Designing a minibinder against a YlxR domain-containing protein

The target is a YlxR domain-containing protein from Actinomycetota, or possibly one domain of it. Its binding site is an arginine-rich surface spread over strands, loops and helical segments. All structures and binding outcomes here are predictions from modeled complexes, not measurements.

Target sequence: MRTCIGCRERSAPAGLLRVVLRDGDVVPDPDAALPGRGAWLHPACLETAERRKAFTRALRTTQAPSTSALRAYTARMSISVAMDAQGPTATPRPRSGQTG

Starting binder, 79 residues: HNRLINIIRGYQGDGYAFFELYFHFRDFYRETRGRRLSRREIRALRRLLREIRREVPLFDPDELRAYRELLRMARRLLQ

A model of the two together, with the target as the first chain:
Amino acid sequence: MRTCIGCRERSAPAGLLRVVLRDGDVVPDPDAALPGRGAWLHPACLETAERRKAFTRALRTTQAPSTSALRAYTARMSISVAMDAQGPTATPRPRSGQTG
Amino acid sequence: HNRLINIIRGYQGDGYAFFELYFHFRDFYRETRGRRLSRREIRALRRLLREIRREVPLFDPDELRAYRELLRMARRLLQ
Repeated sequence: MRTCIGCRERSAPAGLLRVVLRDGDVVPDPDAALPGRGAWLHPACLETAERRKAFTRALRTTQAPSTSALRAYTARMSISVAMDAQGPTATPRPRSGQTG
Repeated sequence: HNRLINIIRGYQGDGYAFFELYFHFRDFYRETRGRRLSRREIRALRRLLREIRREVPLFDPDELRAYRELLRMARRLLQ
């Protein structure tokens, strides 16, 4: 059992994403293989972790790290889930009659 | 029985965030309250409290509440 730094709930490691600090950036470590101090979070808890300044705390840094790489990683996960839910039958809605 | 030492190692080297340490310590406390700690366990507990104290200035209100509970449990174990 590990603990999400965002929501602060206990969870099995399989449901959590490990992250590490690299050159001031929070980088995802999905295989939990990168050396150094890590932290764990649900991908969905990214905004909560940012609001709580949890990355600074858990990664023991004095300066707030960039989370842009982590955000891009979790956004790809969200896009994948949304596309599965909509399936190939989803069609873009055409813009209604404002051609001007 | 070096469960307390394992908690310290997780916090010092394996990236336990404070709430993760708190949950492990609470489990330890619930399993050991009412027994005496060994000399080794007492030294480990005092080291753990020093490590946590270094981070306390950064704690938010929820962490401070958990920290106060942890201190209460530790005091009972050190009696």

Mutations always refer to the binder. At the start, binder Glu20, Asp27 and Glu55 form salt bridges with target Arg2, Arg10 and Arg60, respectively. Binder Asp60 and Glu63 pair with target Arg8, while the end of the binder's first helix makes backbone hydrogen bonds with target Arg37.

Trial 1 makes Gly10→Ala/Phe23→Tyr in the starting design. Gly10, in helix 1, has no lasting target contact, and Phe23, in helix 2, rests against target Arg10. The pair is predicted to improve binding and becomes the running best. Tyr23 keeps that packing, reaches target Thr3 and hydrogen-bonds to the backbone of target Arg8, while Ala10 only grazes target Arg37. Nearby, binder Tyr16 gains a backbone hydrogen bond and Asp14 loses one. The added hydroxyl is a plausible cause, though neither mutation is tested alone.

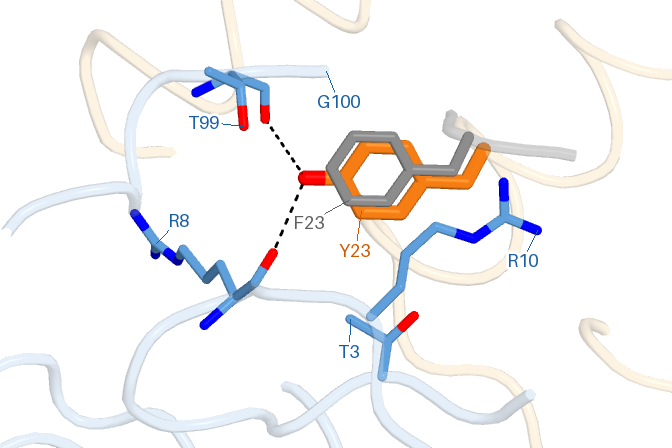
Phe23→Tyr near target Thr3, Arg8 and Arg10, with the old side chain gray, the new one orange and target residues blue. Here and below, any dashes link polar atoms that lie close in one sampled model; the text goes by what most predictions agree on, which may be fewer bonds.

Trial 2 tries Asp14→Glu/Tyr16→Phe/Tyr23→Phe. In the loop after helix 1, Asp14 brushes the target around Arg37 and Tyr16 touches target Arg2 and Arg37; Tyr23 spans target Thr3, Arg8 and Arg10. The combination is predicted to impair binding and is dropped. Glu14 makes only faint contact. Both phenylalanines retain some packing but lack the earlier hydrogen bonds, which may account for the loss.

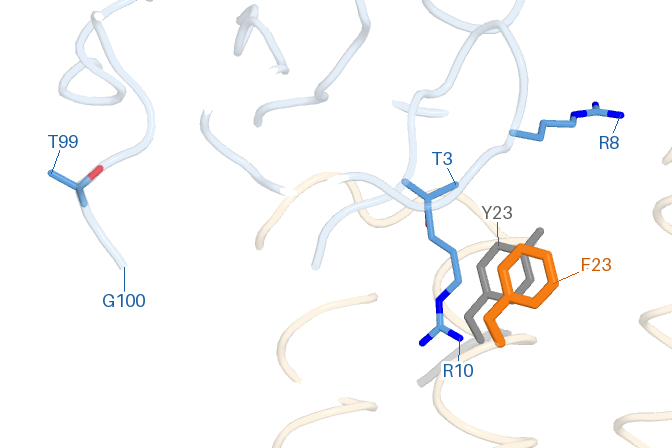
Tyr23→Phe beside target Thr3, Arg8 and Arg10.

Trial 3 combines Gly15→Ser/Tyr23→Phe/Glu63→Asp. Loop residue Gly15 skims target Arg2, Arg37 and Gly38, Tyr23 bonds to the target backbone, and Glu63, in helix 4, bridges target Arg8 and Arg57. Predicted binding is greatly impaired, so the running best stands. No reliable bound arrangement emerges, leaving no contacts to show which mutation matters.

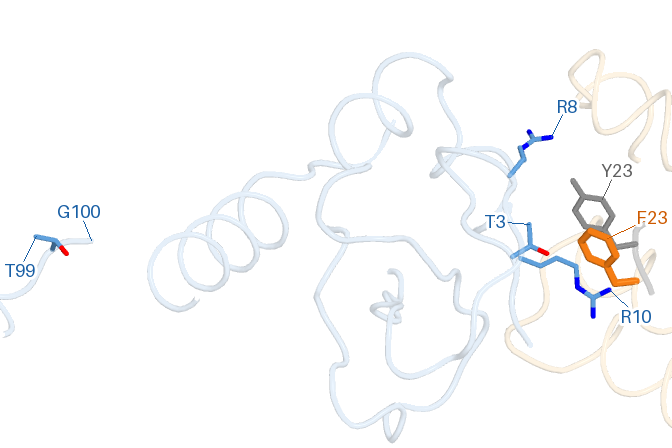
Tyr23→Phe, with target Thr3, Arg8 and Arg10 drawn.

Trial 4 takes Glu63→Asp alone, shortening the side chain that pairs with target Arg8 and Arg57. This is predicted to impair binding severely, and the binder cannot be placed with confidence. The charge is unchanged, so reach probably matters. This mutation could suffice to explain trial 3.

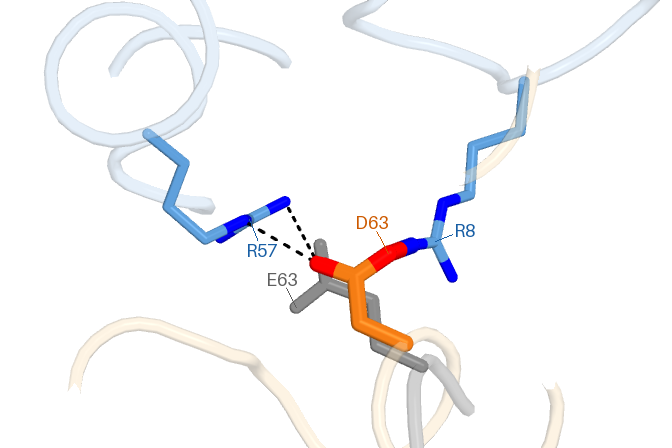
Glu63→Asp near target Arg8 and Arg57.

Trial 5 is Phe19→Asp/Glu20→Gln/Leu58→Phe. In helix 2, Phe19 lies against target Arg8, and Glu20 pairs with target Arg2 while hydrogen-bonding to the backbone of target Thr3. Loop residue Leu58 leans on target Arg57. The set is predicted to impair binding sharply and yields no dependable complex. Losing the ring or the charge could be responsible, as could the bulkier loop residue.

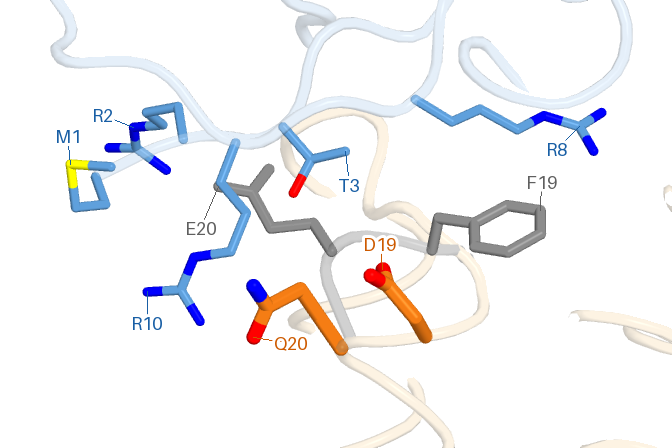
Glu20→Gln/Phe19→Asp beside target Arg2, Thr3 and Arg8.

Trial 6 introduces Ala17→Gly/Phe19→Tyr/Glu20→Val. Ala17 lightly touches target Ile5 and Ala58, while Phe19 and Glu20 engage target Arg8, Arg2 and Thr3. Predicted binding is again much impaired, with no settled position for the binder. Valine cannot replace glutamate's polar interactions, a likely cost, but the individual effects remain unknown.

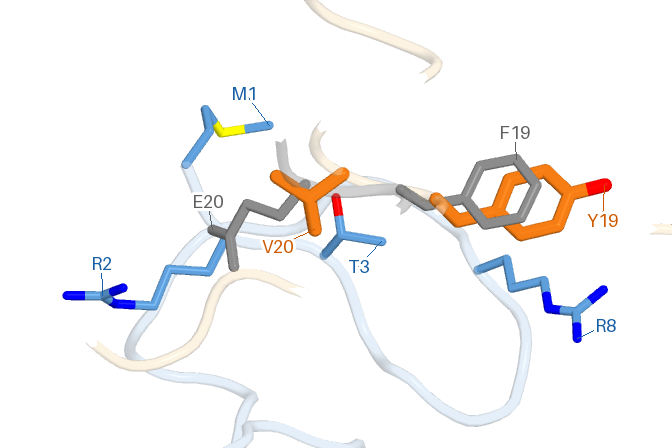
Glu20→Val/Phe19→Tyr near target Arg2, Thr3 and Arg8.

Trial 7 makes Gly13→Asn/His24→Asp. Loop residue Gly13 grazes target Arg37, and His24, in helix 2, grazes target Met1 and Arg10. The pair is predicted to impair binding and is set aside. Asp24 gains a salt bridge with target Arg10, but Asn13 adds little and binder Tyr16 loses its backbone hydrogen bond to target Arg37. Replacing glycine may disturb the loop enough to outweigh the new charge pair.

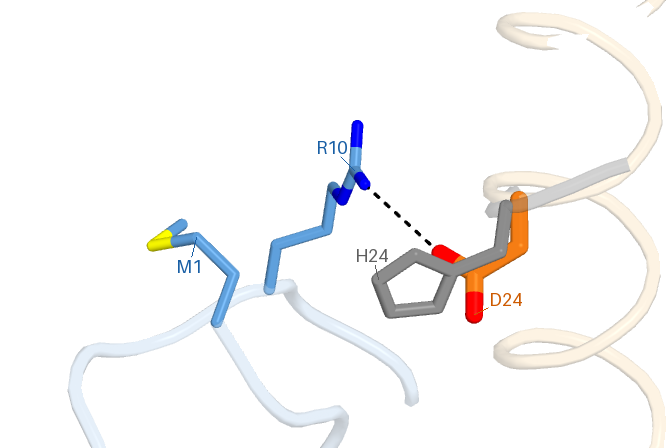
His24→Asp beside target Met1 and Arg10.

Trial 8 alters helix 2 with Phe19→Asp/Tyr22→Ser/Asp27→Gln. Phe19 covers target Arg8, Tyr22 has no consistent target partner, and Asp27 pairs with target Arg10. These mutations are predicted to impair binding heavily, and the docking becomes uncertain. Removing two aromatic rings and a salt bridge may weaken both the interface and the binder's own packing.

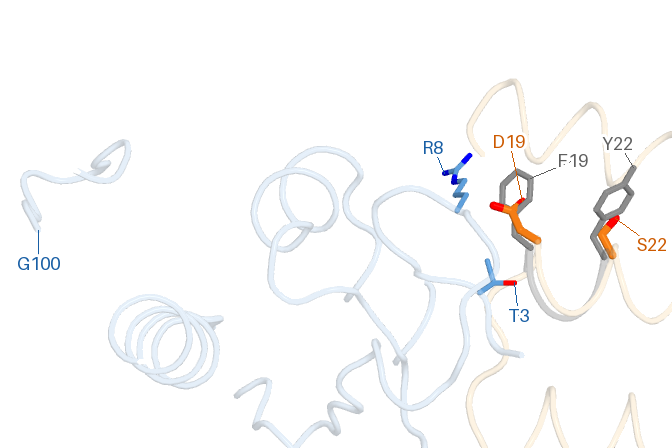
Phe19→Asp/Tyr22→Ser with target Thr3 and Arg8.

Trial 9 tries Tyr23→Arg/Arg26→Tyr/Glu55→Pro. Tyr23 rests on target Thr3 and Arg10, binder Arg26 sits near the like charge of that arginine, and Glu55, in helix 3, pairs with target Arg60. A large impairment of binding is predicted, without a trustworthy complex. Although one repulsion is removed, Arg23 could create another, and proline may distort its helix.

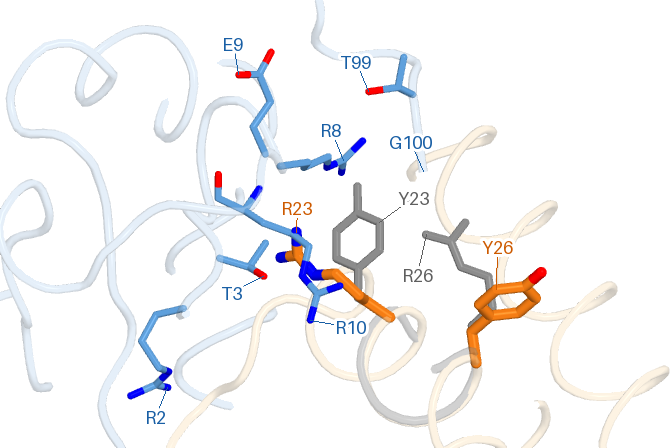
Tyr23→Arg/Arg26→Tyr overlaid on the earlier design's pose, near target Thr3, Arg8 and Arg10.

Trial 10 makes Asp60→Gly in the loop before helix 4, where the aspartate forms a salt bridge with target Arg8. The mutation is predicted to impair binding greatly, leaving the binder's placement unresolved. The carboxylate probably helps anchor that arginine, though glycine could also loosen the loop.

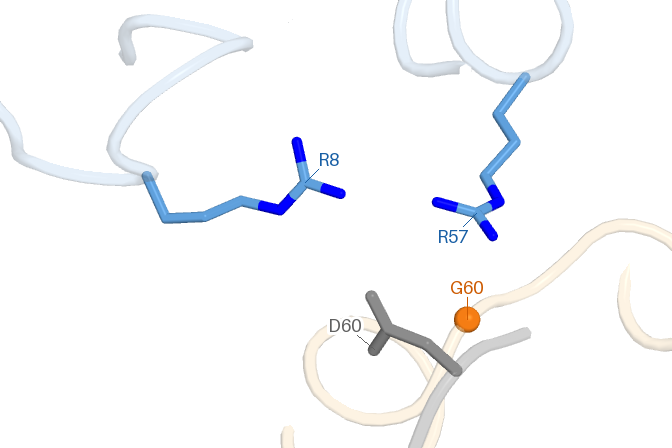
Asp60→Gly near target Arg8 and Arg57.

Trial 11 tests Tyr23→Ser, replacing the side chain that contacts target Thr3, Arg10 and the Arg8 backbone. Predicted binding is severely impaired, and no convincing complex forms. Serine keeps a hydroxyl, but the ring seems necessary to supply packing and carry that group to the target.

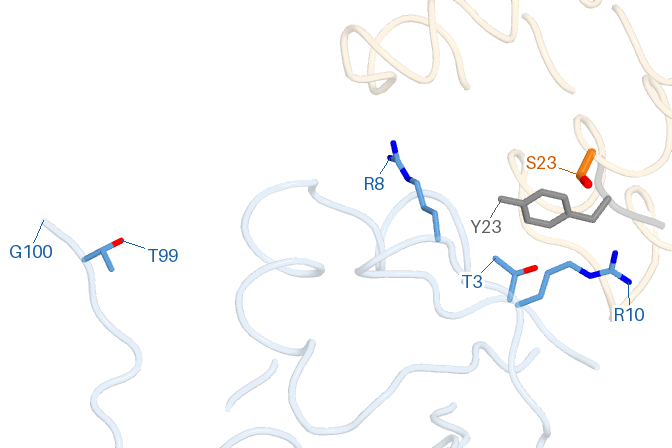
Tyr23→Ser beside target Thr3, Arg8 and Arg10.

Trial 12 combines Asp14→Ala/Glu20→Asp/Glu63→Lys. Asp14 has only glancing contacts, Glu20 holds target Arg2 and Thr3, and Glu63 pairs with target Arg8 and Arg57. Together they are predicted to impair binding sharply, with no reliable placement. Lysine would face two positive residues, and the shorter Asp20 may fall short of its partners.

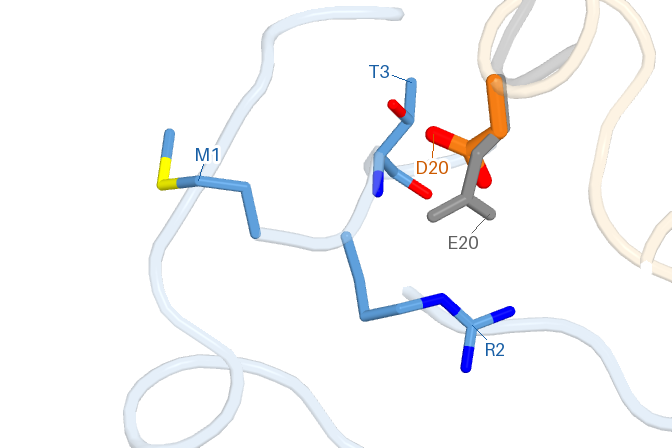
Glu20→Asp superimposed on the earlier design's pose, with target Met1, Arg2 and Thr3.

Trial 13 applies Asp62→Glu to the running best, still the trial 1 design. Asp62, in helix 4, only just reaches target Arg8. The mutation is predicted to improve binding and is carried forward. Glu62 forms salt bridges with target Arg8 and Arg52, although binder Tyr16 stops packing against target Arg2. The extra methylene apparently brings the same charge within range of both arginines.

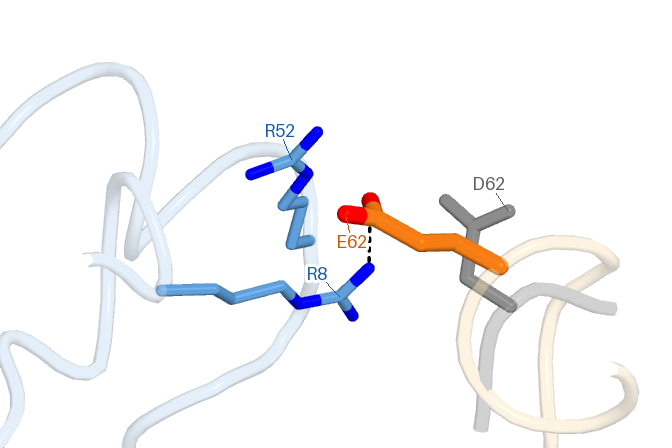
Asp62→Glu near target Arg8 and Arg52.

Trial 14 is Tyr16→Ser/Ala17→Asn/Asp27→Ile. Tyr16 makes a backbone hydrogen bond with target Arg37, Ala17 brushes target Ile5, Arg37 and Ala58, and Asp27 pairs with target Arg10. The set is predicted to impair binding greatly, and the complex is poorly defined. Isoleucine cannot keep the salt bridge, but a reshaped loop is also a possible cause.

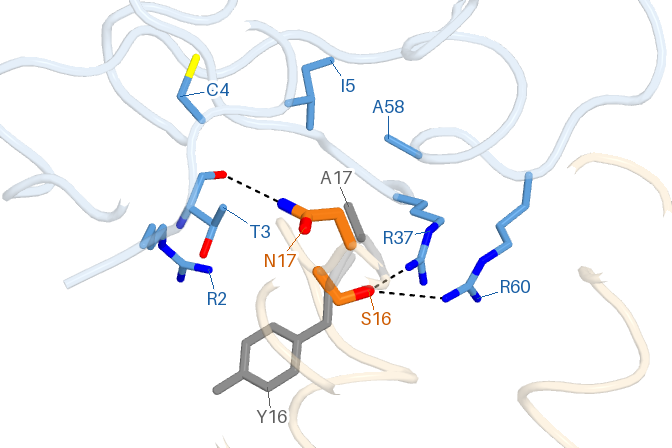
Ala17→Asn/Tyr16→Ser among target Arg2, Ile5, Arg37 and Ala58.

Trial 15 introduces Glu51→Gln/Ile52→Val/Phe59→Tyr. The first two, in helix 3, have no persistent target contact, while loop residue Phe59 lies against target Arg57. Predicted binding improves, and this becomes the running best. Gln51 grazes target Arg60, and neither Val52 nor Tyr59 steadily touches the target. Elsewhere, binder Gly13 gains a backbone hydrogen bond to target Arg37, binder Asp14 settles against target Gly36 and Arg37, and binder Glu63 loses its packing with target Arg8. The mutated residues' own contacts do not explain the gain, which may reflect a shift in how the binder sits.

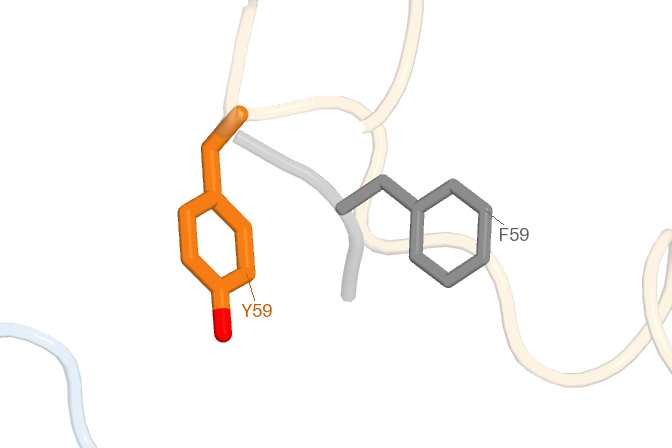
Phe59→Tyr, with the old binder overlaid on the new pose and no target residue close enough to draw.

Trial 16 tries Gly13→Ala/Glu20→Ile. Gly13 now hydrogen-bonds to target Arg37, and Glu20 still holds target Arg2 and Thr3. The pair is predicted to impair binding severely and gives no credible docking. Isoleucine offers arginine no countercharge, and alanine may restrict the loop; either could contribute.

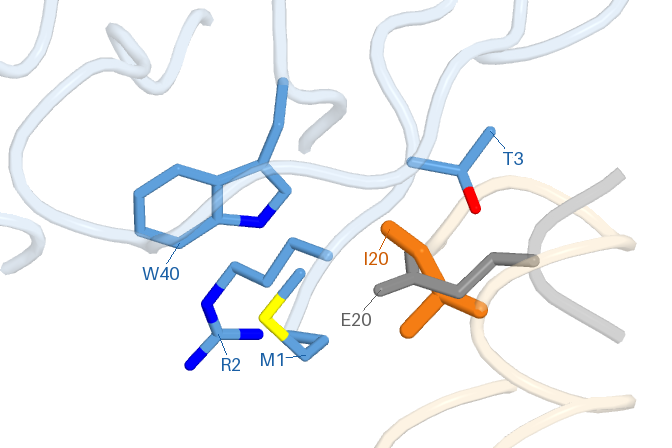
Glu20→Ile beside target Met1, Arg2, Thr3 and Trp40.

Trial 17 makes Pro57→Asp/Asp60→Met/Glu62→Asp. Loop residue Pro57 rests on target Arg57, Asp60 pairs with target Arg8, and Glu62 bridges target Arg8 and Arg52. Predicted binding is heavily impaired, so the running best stays. Met60 packs against target Arg52, but Asp57 and Asp62 merely skim target Arg57 and Arg8, respectively. The new nonpolar contact seems a poor substitute for the lost salt bridges.

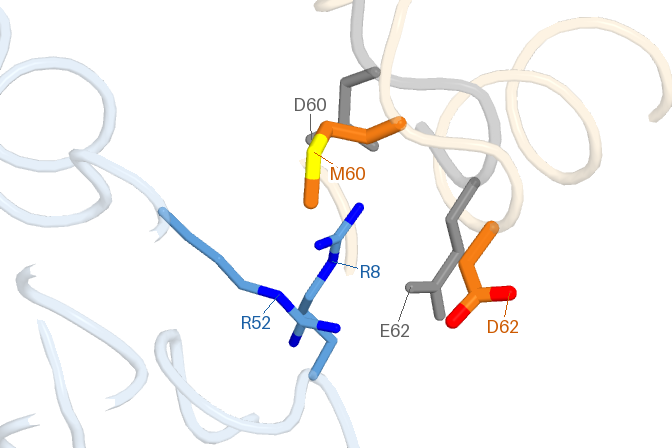
Asp60→Met/Glu62→Asp near target Arg8 and Arg52.

Trial 18 combines Phe25→Val/Arg47→Gln/Leu58→Gln, in helix 2, helix 3 and the following loop. None has a stable target contact at this stage. The mutations are predicted to improve binding and are kept. Their replacements also lack stable contacts, and binder Glu55 loses its backbone hydrogen bond to target Arg57 and its salt bridge with target Arg60. The contacts do not explain this result, though removing a positive charge might suit so basic a target.

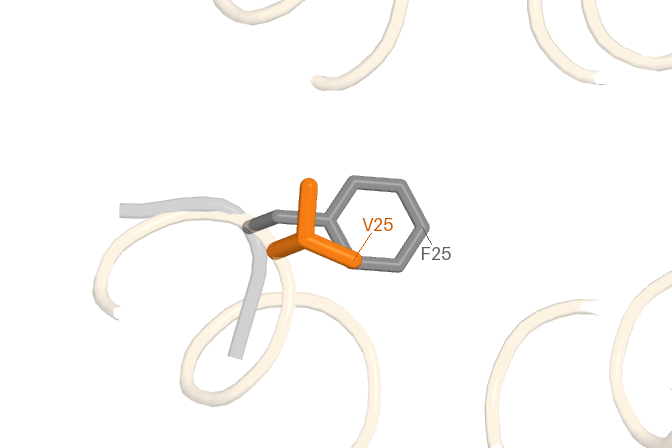
Phe25→Val, with no target residue near enough to show.

Trial 19 tests Glu20→Asn, at the residue that pairs with target Arg2 and bonds to the backbone of target Thr3. It is predicted to impair binding greatly, leaves no well-defined complex and is discarded. Asparagine is shorter and neutral, so charge, reach or both probably matter, consistent with every earlier variant at this position.

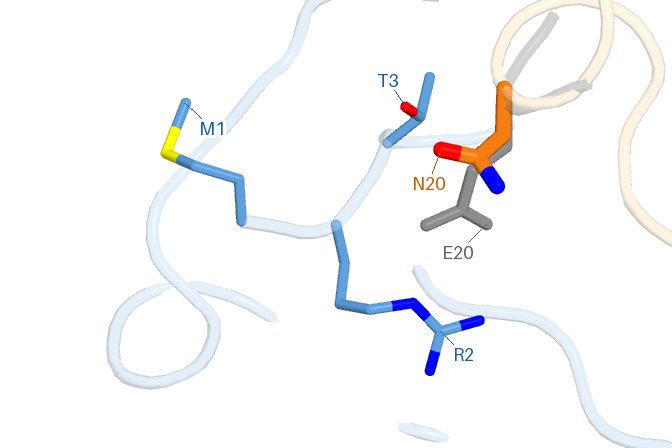
Glu20→Asn overlaid on the earlier design's pose, beside target Met1, Arg2 and Thr3.

The overall best is the trial 18 design, carrying Gly10→Ala/Phe23→Tyr/Phe25→Val/Arg47→Gln/Glu51→Gln/Ile52→Val/Leu58→Gln/Phe59→Tyr/Asp62→Glu. Its predicted binding is far better than that of the starting design, and its interface is modeled with confidence.

Final sequence: HNRLINIIRAYQGDGYAFFELYYHVRDFYRETRGRRLSRREIRALRQLLRQVRREVPQYDPEELRAYRELLRMARRLLQ

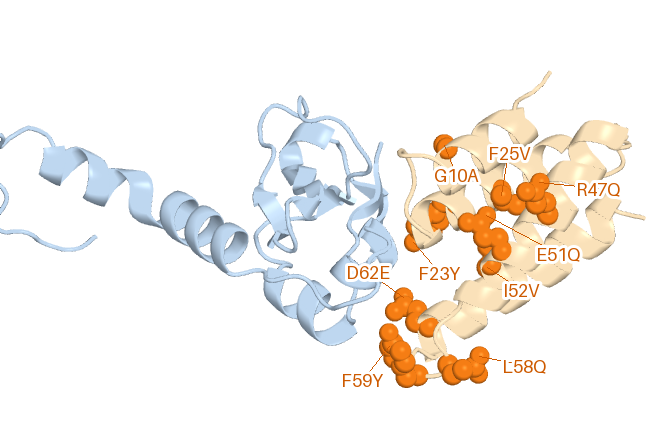
The final complex, with the target pale blue, the binder pale orange and side chains that differ from the start as orange spheres.

Against this target, the predictions favor acidic side chains that reach particular arginines. Binder Glu20 serves target Arg2, Asp60 serves target Arg8, Glu62 serves target Arg8 and Arg52, and Glu63 serves target Arg57. Single mutations support all four, and glutamate is preferred to aspartate at 62 and 63. Binder position 23 favors tyrosine, whose ring packs against target Thr3 and Arg10 while its hydroxyl reaches the target backbone.

With less certainty, because they change only in combinations, the predictions favor keeping binder Phe19 against target Arg8, binder Asp27 beside target Arg10, and the binder's glycine-containing loop at 13 to 16 along target Arg37. They disfavor shortening, neutralizing or reversing the key acids and replacing the interface rings with small side chains. An extra salt bridge does not guarantee better predicted binding, so new contacts are best sought while preserving these anchors.